# Fitting a helical minibinder to a bacterial GIY-YIG nuclease family protein

How does a binder grip a surface where acidic side chains lie right beside hydrophobic ones? Covering a nonpolar patch is usually favorable, but taking water away from a carboxylate has a price. That was the problem posed by our target, a bacterial GIY-YIG nuclease family protein.

The target sequence: MSDWTVYIIRCSDDSYYTGITTDVERRFEQHLSGKGAKYFYGRSPVEVVYTEYCENRSLASRREAQIKGLDRAQKIRLFSLPS

The starting minibinder, 76 residues long: LEQLIRTFEAFKRQRPRRSRELSRQIAAAEAAAGGSGEGEKKVEELKAAKIRAAALYDRILLQLLIKIIVAIIQNQ

Predicted complex (target, then binder):
């Protein structure tokens, strides 16, 4: 049984990358070493700023799509501390 | 709050799982190393990766814990 995580990475150009994985550290290292998404060919992952558990891949994919549809300000509100 | 706790629990499972995976890779690399520079370099790279992985998971767990605590305080 695999636990799925939706994550957001802040990149070296201050952009935000959204993805899903079963192991955030392994995926982060793949992106860093050039073995991950093409998005990181011209920029480096700097830190994981958001994580969210999902029970399965289908739910993670839906949540990923919702987050990708957010503008920058909306994404920043996701990983800001609750007020 | 429930979602933050579920996420925290998921990382409590991911962290030791990744640590064991890297430890197995380190052990395999050590067994394959014959004192060669290439073999020893691979072992050192894997040990460094294990340290980086622990640091990454610790940061994630700390940030989730802080968010959980803030949420609890705001609900009192």
């Amino acid at each position: 049984m695999s636990d799925w995580t939706v994550y957001i990475i802040r990149c070296s150009d201050d952009s935000y990358y959204t993805g899903i994985t079963t192991d955030v550290e392994r995926r982060f290292e793949q992106h860093l070493s050039g073995k991950g998404a093409k998005y990181f060919y011209g920029r480096s992952p700097v830190e994981v700023v958001y994580t969210e558990y999902c029970e399965n891949r289908s739910l993670a994919s839906r949540r990923e799509a919702q987050i990708k549809g957010l503008d920058r300000a909306q994404k920043i509100r996701l990983f800001s501390l609750p007020s | 709050l429930e979602q933050l706790i579920r996420t925290f629990e998921a990382f409590k499972r991911q962290r030791p799982r990744r640590s064991r995976e890297l430890s197995r890779q380190i052990a395999a690399a050590e067994a394959a190393a014959g004192g060669s520079g290439e073999g020893e370099k691979k072992v050192e790279e894997l040990k460094a990766a294990k340290i980086r992985a622990a640091a990454l998971y610790d940061r994630i767990l700390l940030q989730l814990l802080i968010k959980i605590i803030v949420a609890i305080i705001q609900n009192q």

Every structure and outcome here came from a model's prediction, and none from an experiment. All mutations were in the binder, and each variant was built on the best design so far.

## p.Ala49Val

Ala49, on the binder's second helix, only grazed target Glu25. Per the model, p.Ala49Val probably boosted affinity, and it was carried forward. Valine rested against target Glu29, so its extra methyl groups apparently reached surface that alanine could not.

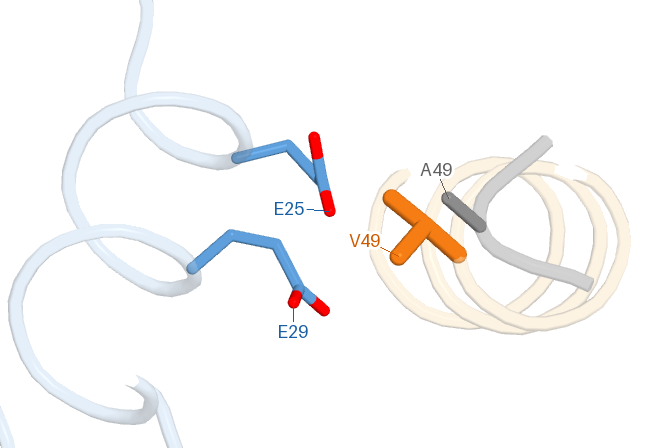
The p.Ala49Val site, with the old side chain gray, the new one orange, and target Glu25 and Glu29 blue. In every panel, a dashed line is a polar contact in that particular model; a bond that most other predictions lack is treated as absent in the text.

## p.Glu21Asn + p.Leu56Pro

Glu21, on the first helix, sat near the like charge of target Asp23, while Leu56, on the second, lay against target Glu25 and Phe28. With the best design so far as the baseline, the pair sharply lowered predicted affinity. No reliable binding pose emerged. Proline plausibly disrupted the helix, though neither mutation was tested alone.

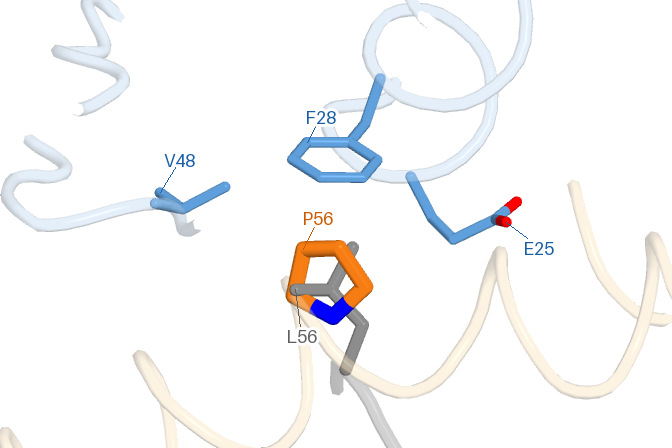
The p.Leu56Pro site, laid onto the earlier pose, with target Glu25, Phe28 and Val48.

## p.Gln63Leu

Gln63, on the second helix, just brushed target Val48. Predicted affinity after p.Gln63Leu stood below that of the best design so far. Leucine found no lasting contact, so it may have replaced a polar group without burying anything in return.

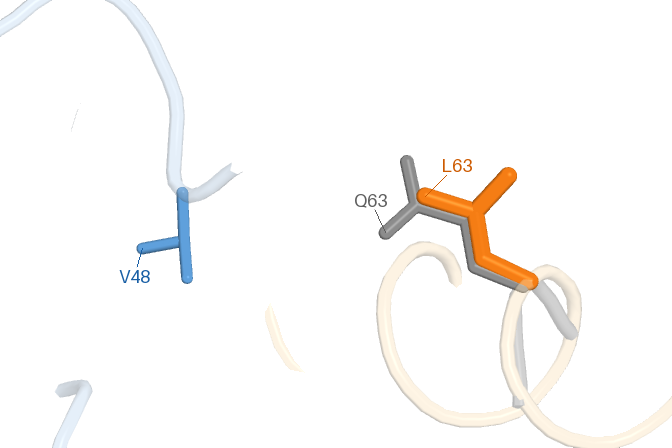
The p.Gln63Leu site with target Val48.

## p.Arg52Trp

Arg52, on the second helix, formed a salt bridge with target Glu29. Tryptophan here greatly weakened modelled binding. The ring made no consistent contact with the target, suggesting that bulk could not replace the charge pair.

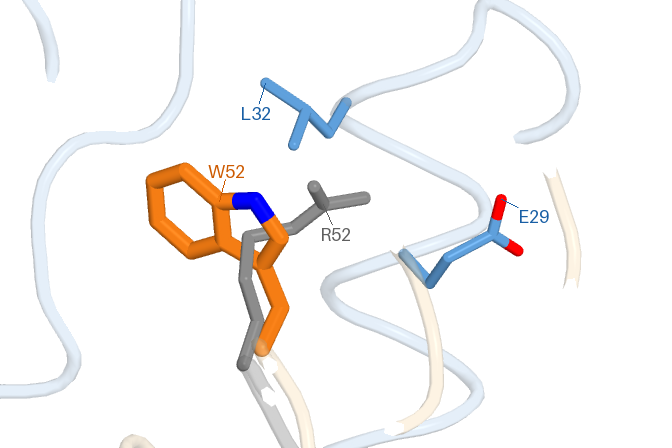
The p.Arg52Trp site with target Glu29 and Leu32.

## p.Arg17Leu

On the first helix, Arg17 hydrogen-bonded to the backbone of target Thr22. Put simply, p.Arg17Leu was predicted to make the binder stick far less tightly. The model could no longer place the binder with confidence. Leucine's side chain has neither a charge nor a hydrogen-bond donor, and either loss may have mattered.

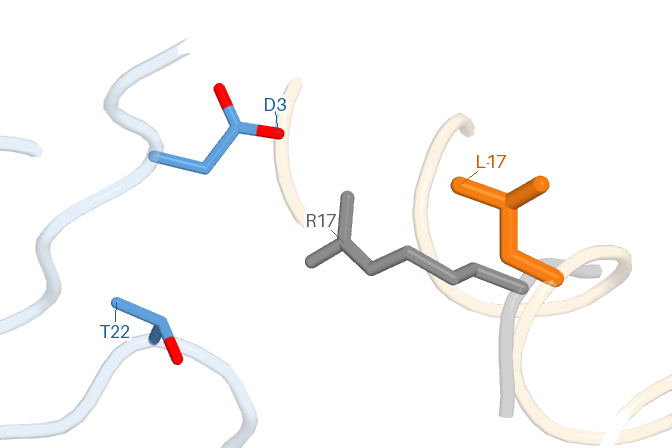
The p.Arg17Leu site, laid onto the earlier pose, with target Asp3 and Thr22.

## p.Arg6Lys + p.Arg18Gln

Both arginines sat on the first helix. Arg6 leaned on target Tyr53, while Arg18 lay against target Asp23 and Arg26 and formed a salt bridge with Glu25. Per the model, the pair probably lowered affinity a great deal.

Lys6 kept its contact, but Gln18 scarcely reached target Asp23 and Glu25. Binder Gln14 also lost its hydrogen bonds to target Thr5 and the Val24 backbone, as did binder Arg17 to the target Thr22 backbone. Removing Arg18 may have loosened this whole network, although the pairing left the blame uncertain.

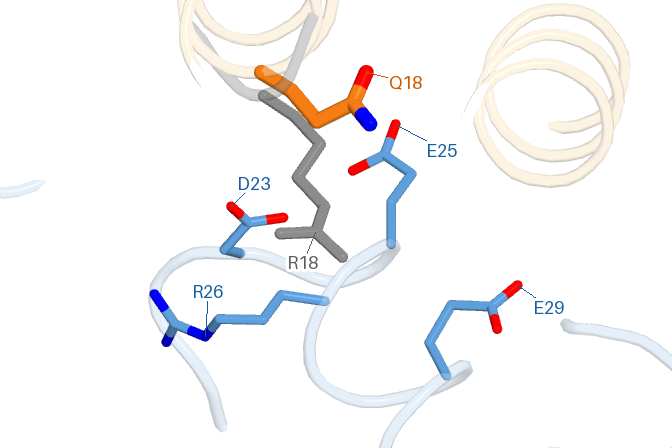
The p.Arg18Gln site with target Asp23, Glu25, Arg26 and Glu29.

## p.Arg13Asn

Arg13, on the first helix, made a salt bridge with target Asp3. Against the best design so far, p.Arg13Asn lowered computed affinity. The short, neutral asparagine held no steady contact. Binder Gln63 gained a hydrogen bond to the backbone of target Val48, seemingly too little to repay the lost bridge.

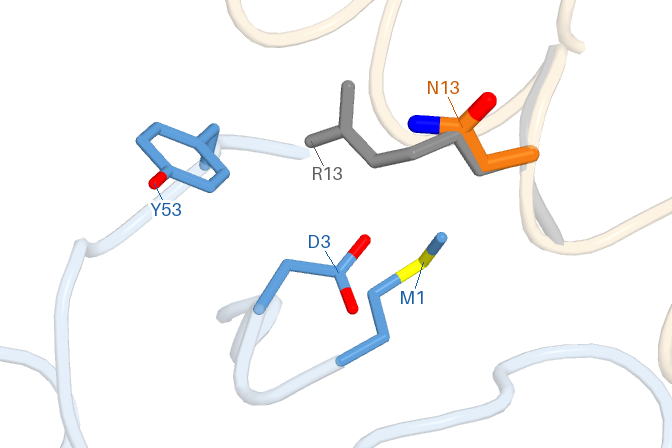
The p.Arg13Asn site with target Met1, Asp3 and Tyr53.

## p.Leu56Lys

This variant changed only Leu56, which rested on target Glu25 and Phe28. Predicted affinity after p.Leu56Lys stood far below that of the best design so far. There was no trustworthy pose to inspect. Despite the nearby glutamate, pressing a charge against a phenyl ring was probably costly.

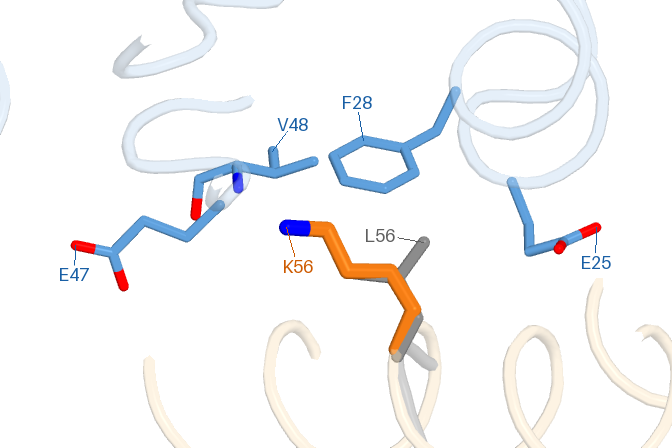
The p.Leu56Lys site, laid onto the earlier pose, with target Glu25, Phe28, Glu47 and Val48.

## p.Phe11Tyr

Phe11, on the first helix, nestled among target Thr5, Val24 and Thr51. Tyrosine here severely weakened predicted binding. The pose became uncertain after the addition of a single hydroxyl, which perhaps found neither room nor a hydrogen-bond partner.

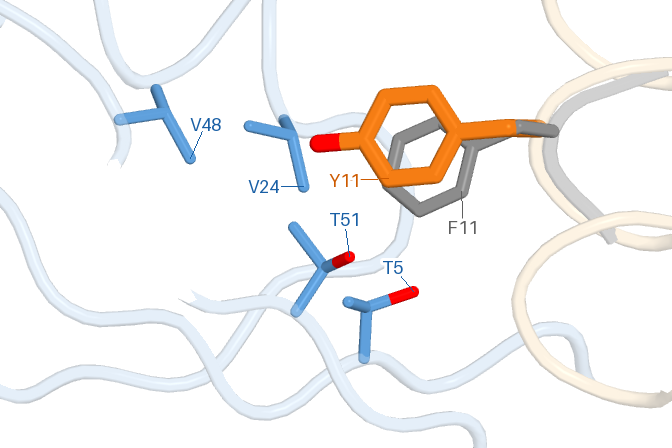
The p.Phe11Tyr site, laid onto the earlier pose, with target Thr5, Val24, Val48 and Thr51.

## p.Leu64Thr

Leu64, on the second helix, made glancing contact with target Thr51. Put simply, the model expected p.Leu64Thr to make the binder stick less tightly. Threonine kept that faint touch, but packing was lost between binder Thr7 and target Glu52, and between binder Ile60 and target Val48. Leucine may have helped hold those binder residues in place.

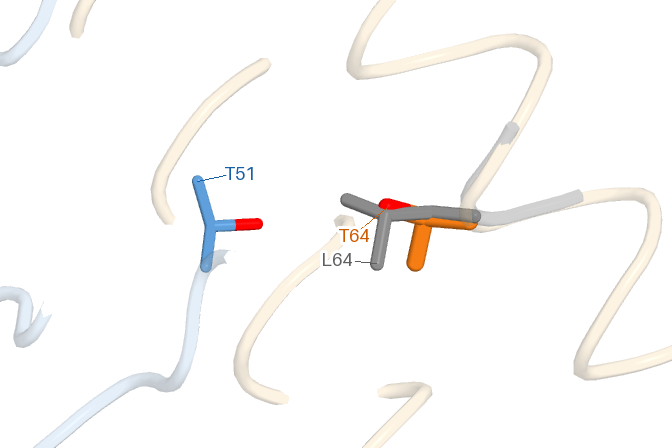
The p.Leu64Thr site with target Thr51.

## p.Phe11Trp

Next, tryptophan replaced Phe11, the ring seated against target Thr5, Val24 and Thr51. Per the model, this probably cut affinity steeply. No dependable pose was found. Tyrosine and tryptophan are both larger than phenylalanine, so limited space was a plausible common cause.

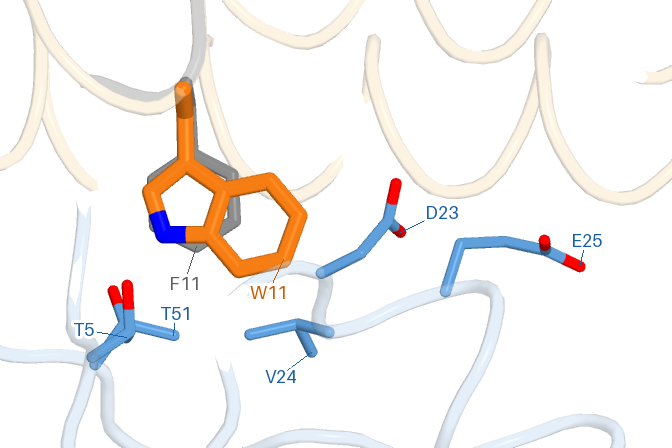
The p.Phe11Trp site, laid onto the earlier pose, with target Thr5, Asp23, Val24, Glu25 and Thr51.

## p.Val49Lys

Val49, introduced earlier, rested against target Glu29. With the best design so far as the baseline, p.Val49Lys lowered predicted affinity. Lysine still touched that glutamate but formed no salt bridge, and binder Gln63 gained a hydrogen bond to the target Val48 backbone. These contacts did not explain the decline.

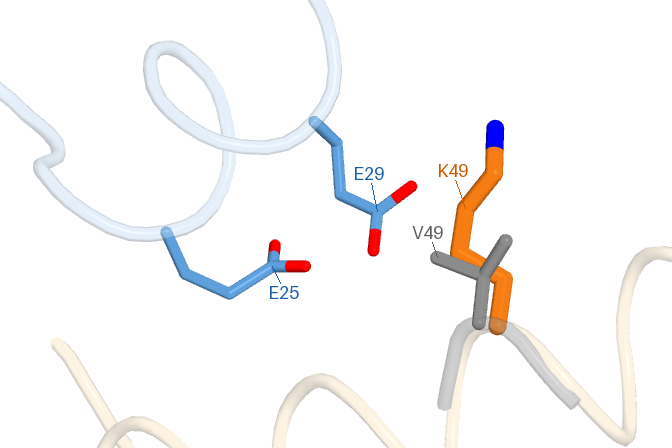
The p.Val49Lys site with target Glu25 and Glu29.

## p.Leu56Met + p.Tyr57Phe

On the second helix, Leu56 contacted target Glu25 and Phe28, while its neighbor Tyr57 lay on target Glu25 and hydrogen-bonded to Asp23. Predicted affinity after the pair stood above that of the best design so far, and both mutations were kept.

Met56 retained leucine's contacts and also reached target Val48. Phe57 stayed on target Glu25 but gave up the hydrogen bond. Broader nonpolar packing may have outweighed that loss, but neither mutation could be credited alone.

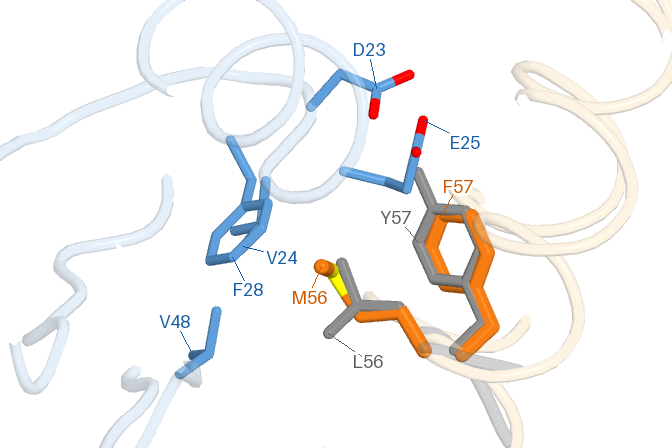
The p.Leu56Met + p.Tyr57Phe sites with target Asp23, Val24, Glu25, Phe28 and Val48.

## p.Arg6Tyr

By now, binder Arg6 both leaned on target Tyr53 and formed a salt bridge with target Glu55. The p.Arg6Tyr mutation weakened modelled binding. The new ring preserved the packing but not the bridge, so the missing charge was a likely cause.

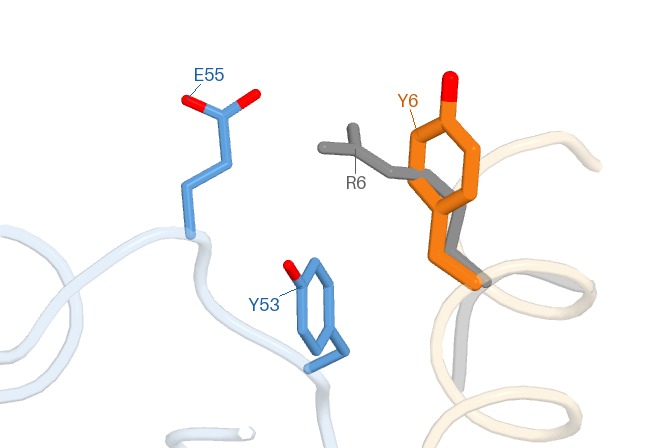
The p.Arg6Tyr site with target Tyr53 and Glu55.

## p.Ala53Tyr

Ala53, on the binder's second helix, sat against target Glu25. Put simply, p.Ala53Tyr was predicted to make the binder hold on much less tightly. The model settled on no convincing pose, perhaps because a ring in a methyl group's space pushed the partners apart.

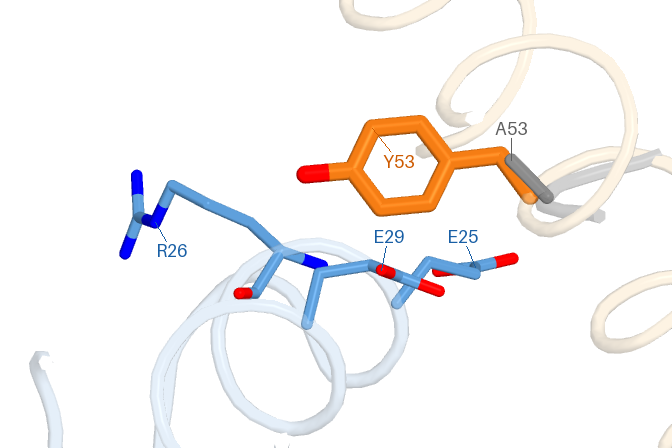
The p.Ala53Tyr site with target Glu25, Arg26 and Glu29.

## p.Phe11Met

Here methionine replaced Phe11, which still lay among target Thr5, Val24 and Thr51. Per the model, p.Phe11Met probably boosted affinity, and it was carried forward.

Methionine kept the same partners. Meanwhile, binder Ala10 came to rest on target Asp3, and binder Gln14 gained hydrogen bonds to the backbones of target Asp3 and Thr22. A slimmer, flexible side chain may have let the helix settle closer, which also fitted the poor showing of the larger rings.

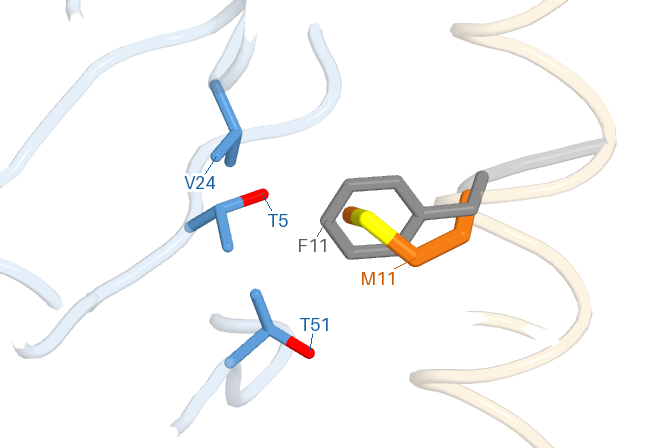
The p.Phe11Met site with target Thr5, Val24 and Thr51.

## p.Ala53Ile + p.Met56Val

Binder Ala53 touched target Glu25, and binder Met56 spanned target Glu25, Phe28 and Val48. Against the best design so far, the pair greatly lowered predicted affinity.

Ile53 spread across target Glu25, Phe28 and Glu29, while Val56 kept only Phe28. Binder Arg18 still touched target Glu25 but moved its salt bridge to Glu29, and binder Arg6 gained a bridge to target Glu55. Target Asp3 lost both its backbone hydrogen bond with binder Gln14 and its salt bridge with binder Arg17. The two beta-branched residues, less suited to a helix, may have shifted the interface, though their effects could not be separated.

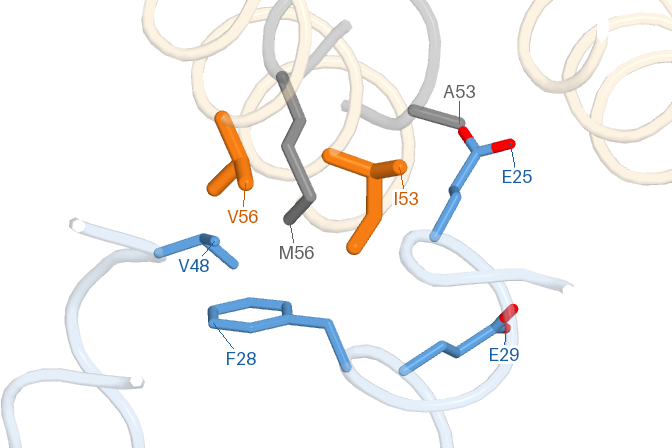
The p.Ala53Ile + p.Met56Val sites with target Glu25, Phe28, Glu29 and Val48.

## p.Phe11Met + p.Ala49Val + p.Leu56Met + p.Tyr57Phe

The best design overall carried these four mutations. Its predicted binding was far better than that of the starting design, and its interface was modelled with confidence.

Its sequence: LEQLIRTFEAMKRQRPRRSRELSRQIAAAEAAAGGSGEGEKKVEELKAVKIRAAAMFDRILLQLLIKIIVAIIQNQ

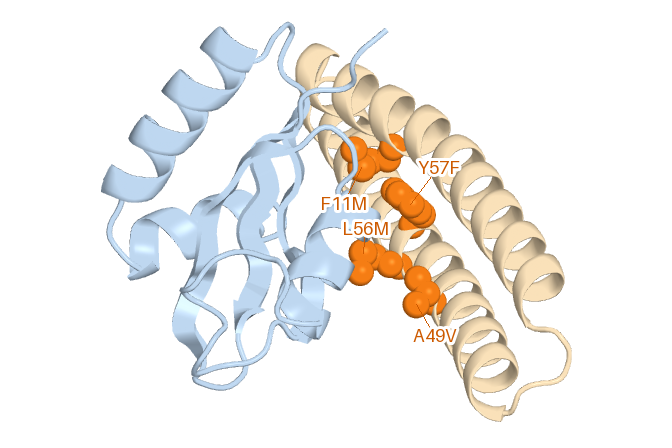
The whole final complex, with the target pale blue, the binder pale orange, and side chains that differ from the start as orange spheres.

So what did this target want? Facing its acidic residues, the predictions favored arginines: binder Arg13 and Arg17 for target Asp3, binder Arg52 for target Glu29 and, less certainly, binder Arg18 for target Glu25. Arginine also beat tyrosine at binder position 6. Binder Gln3, Thr7 and Gln14 supplied hydrogen bonds to the target backbone, though they were never varied.

For packing, the predictions favored nonpolar side chains of matching size. In the binder, that meant methionine at 11 against target Thr5, Val24 and Thr51, valine at 49, a small alanine at 53, and methionine at 56, reaching target Phe28 and Val48, together with phenylalanine at 57.

They argued against larger rings at binder positions 11 and 53, against lysine and probably proline at 56, and against assuming that lightly touching binder residues such as Gln63 and Leu64 were free to change.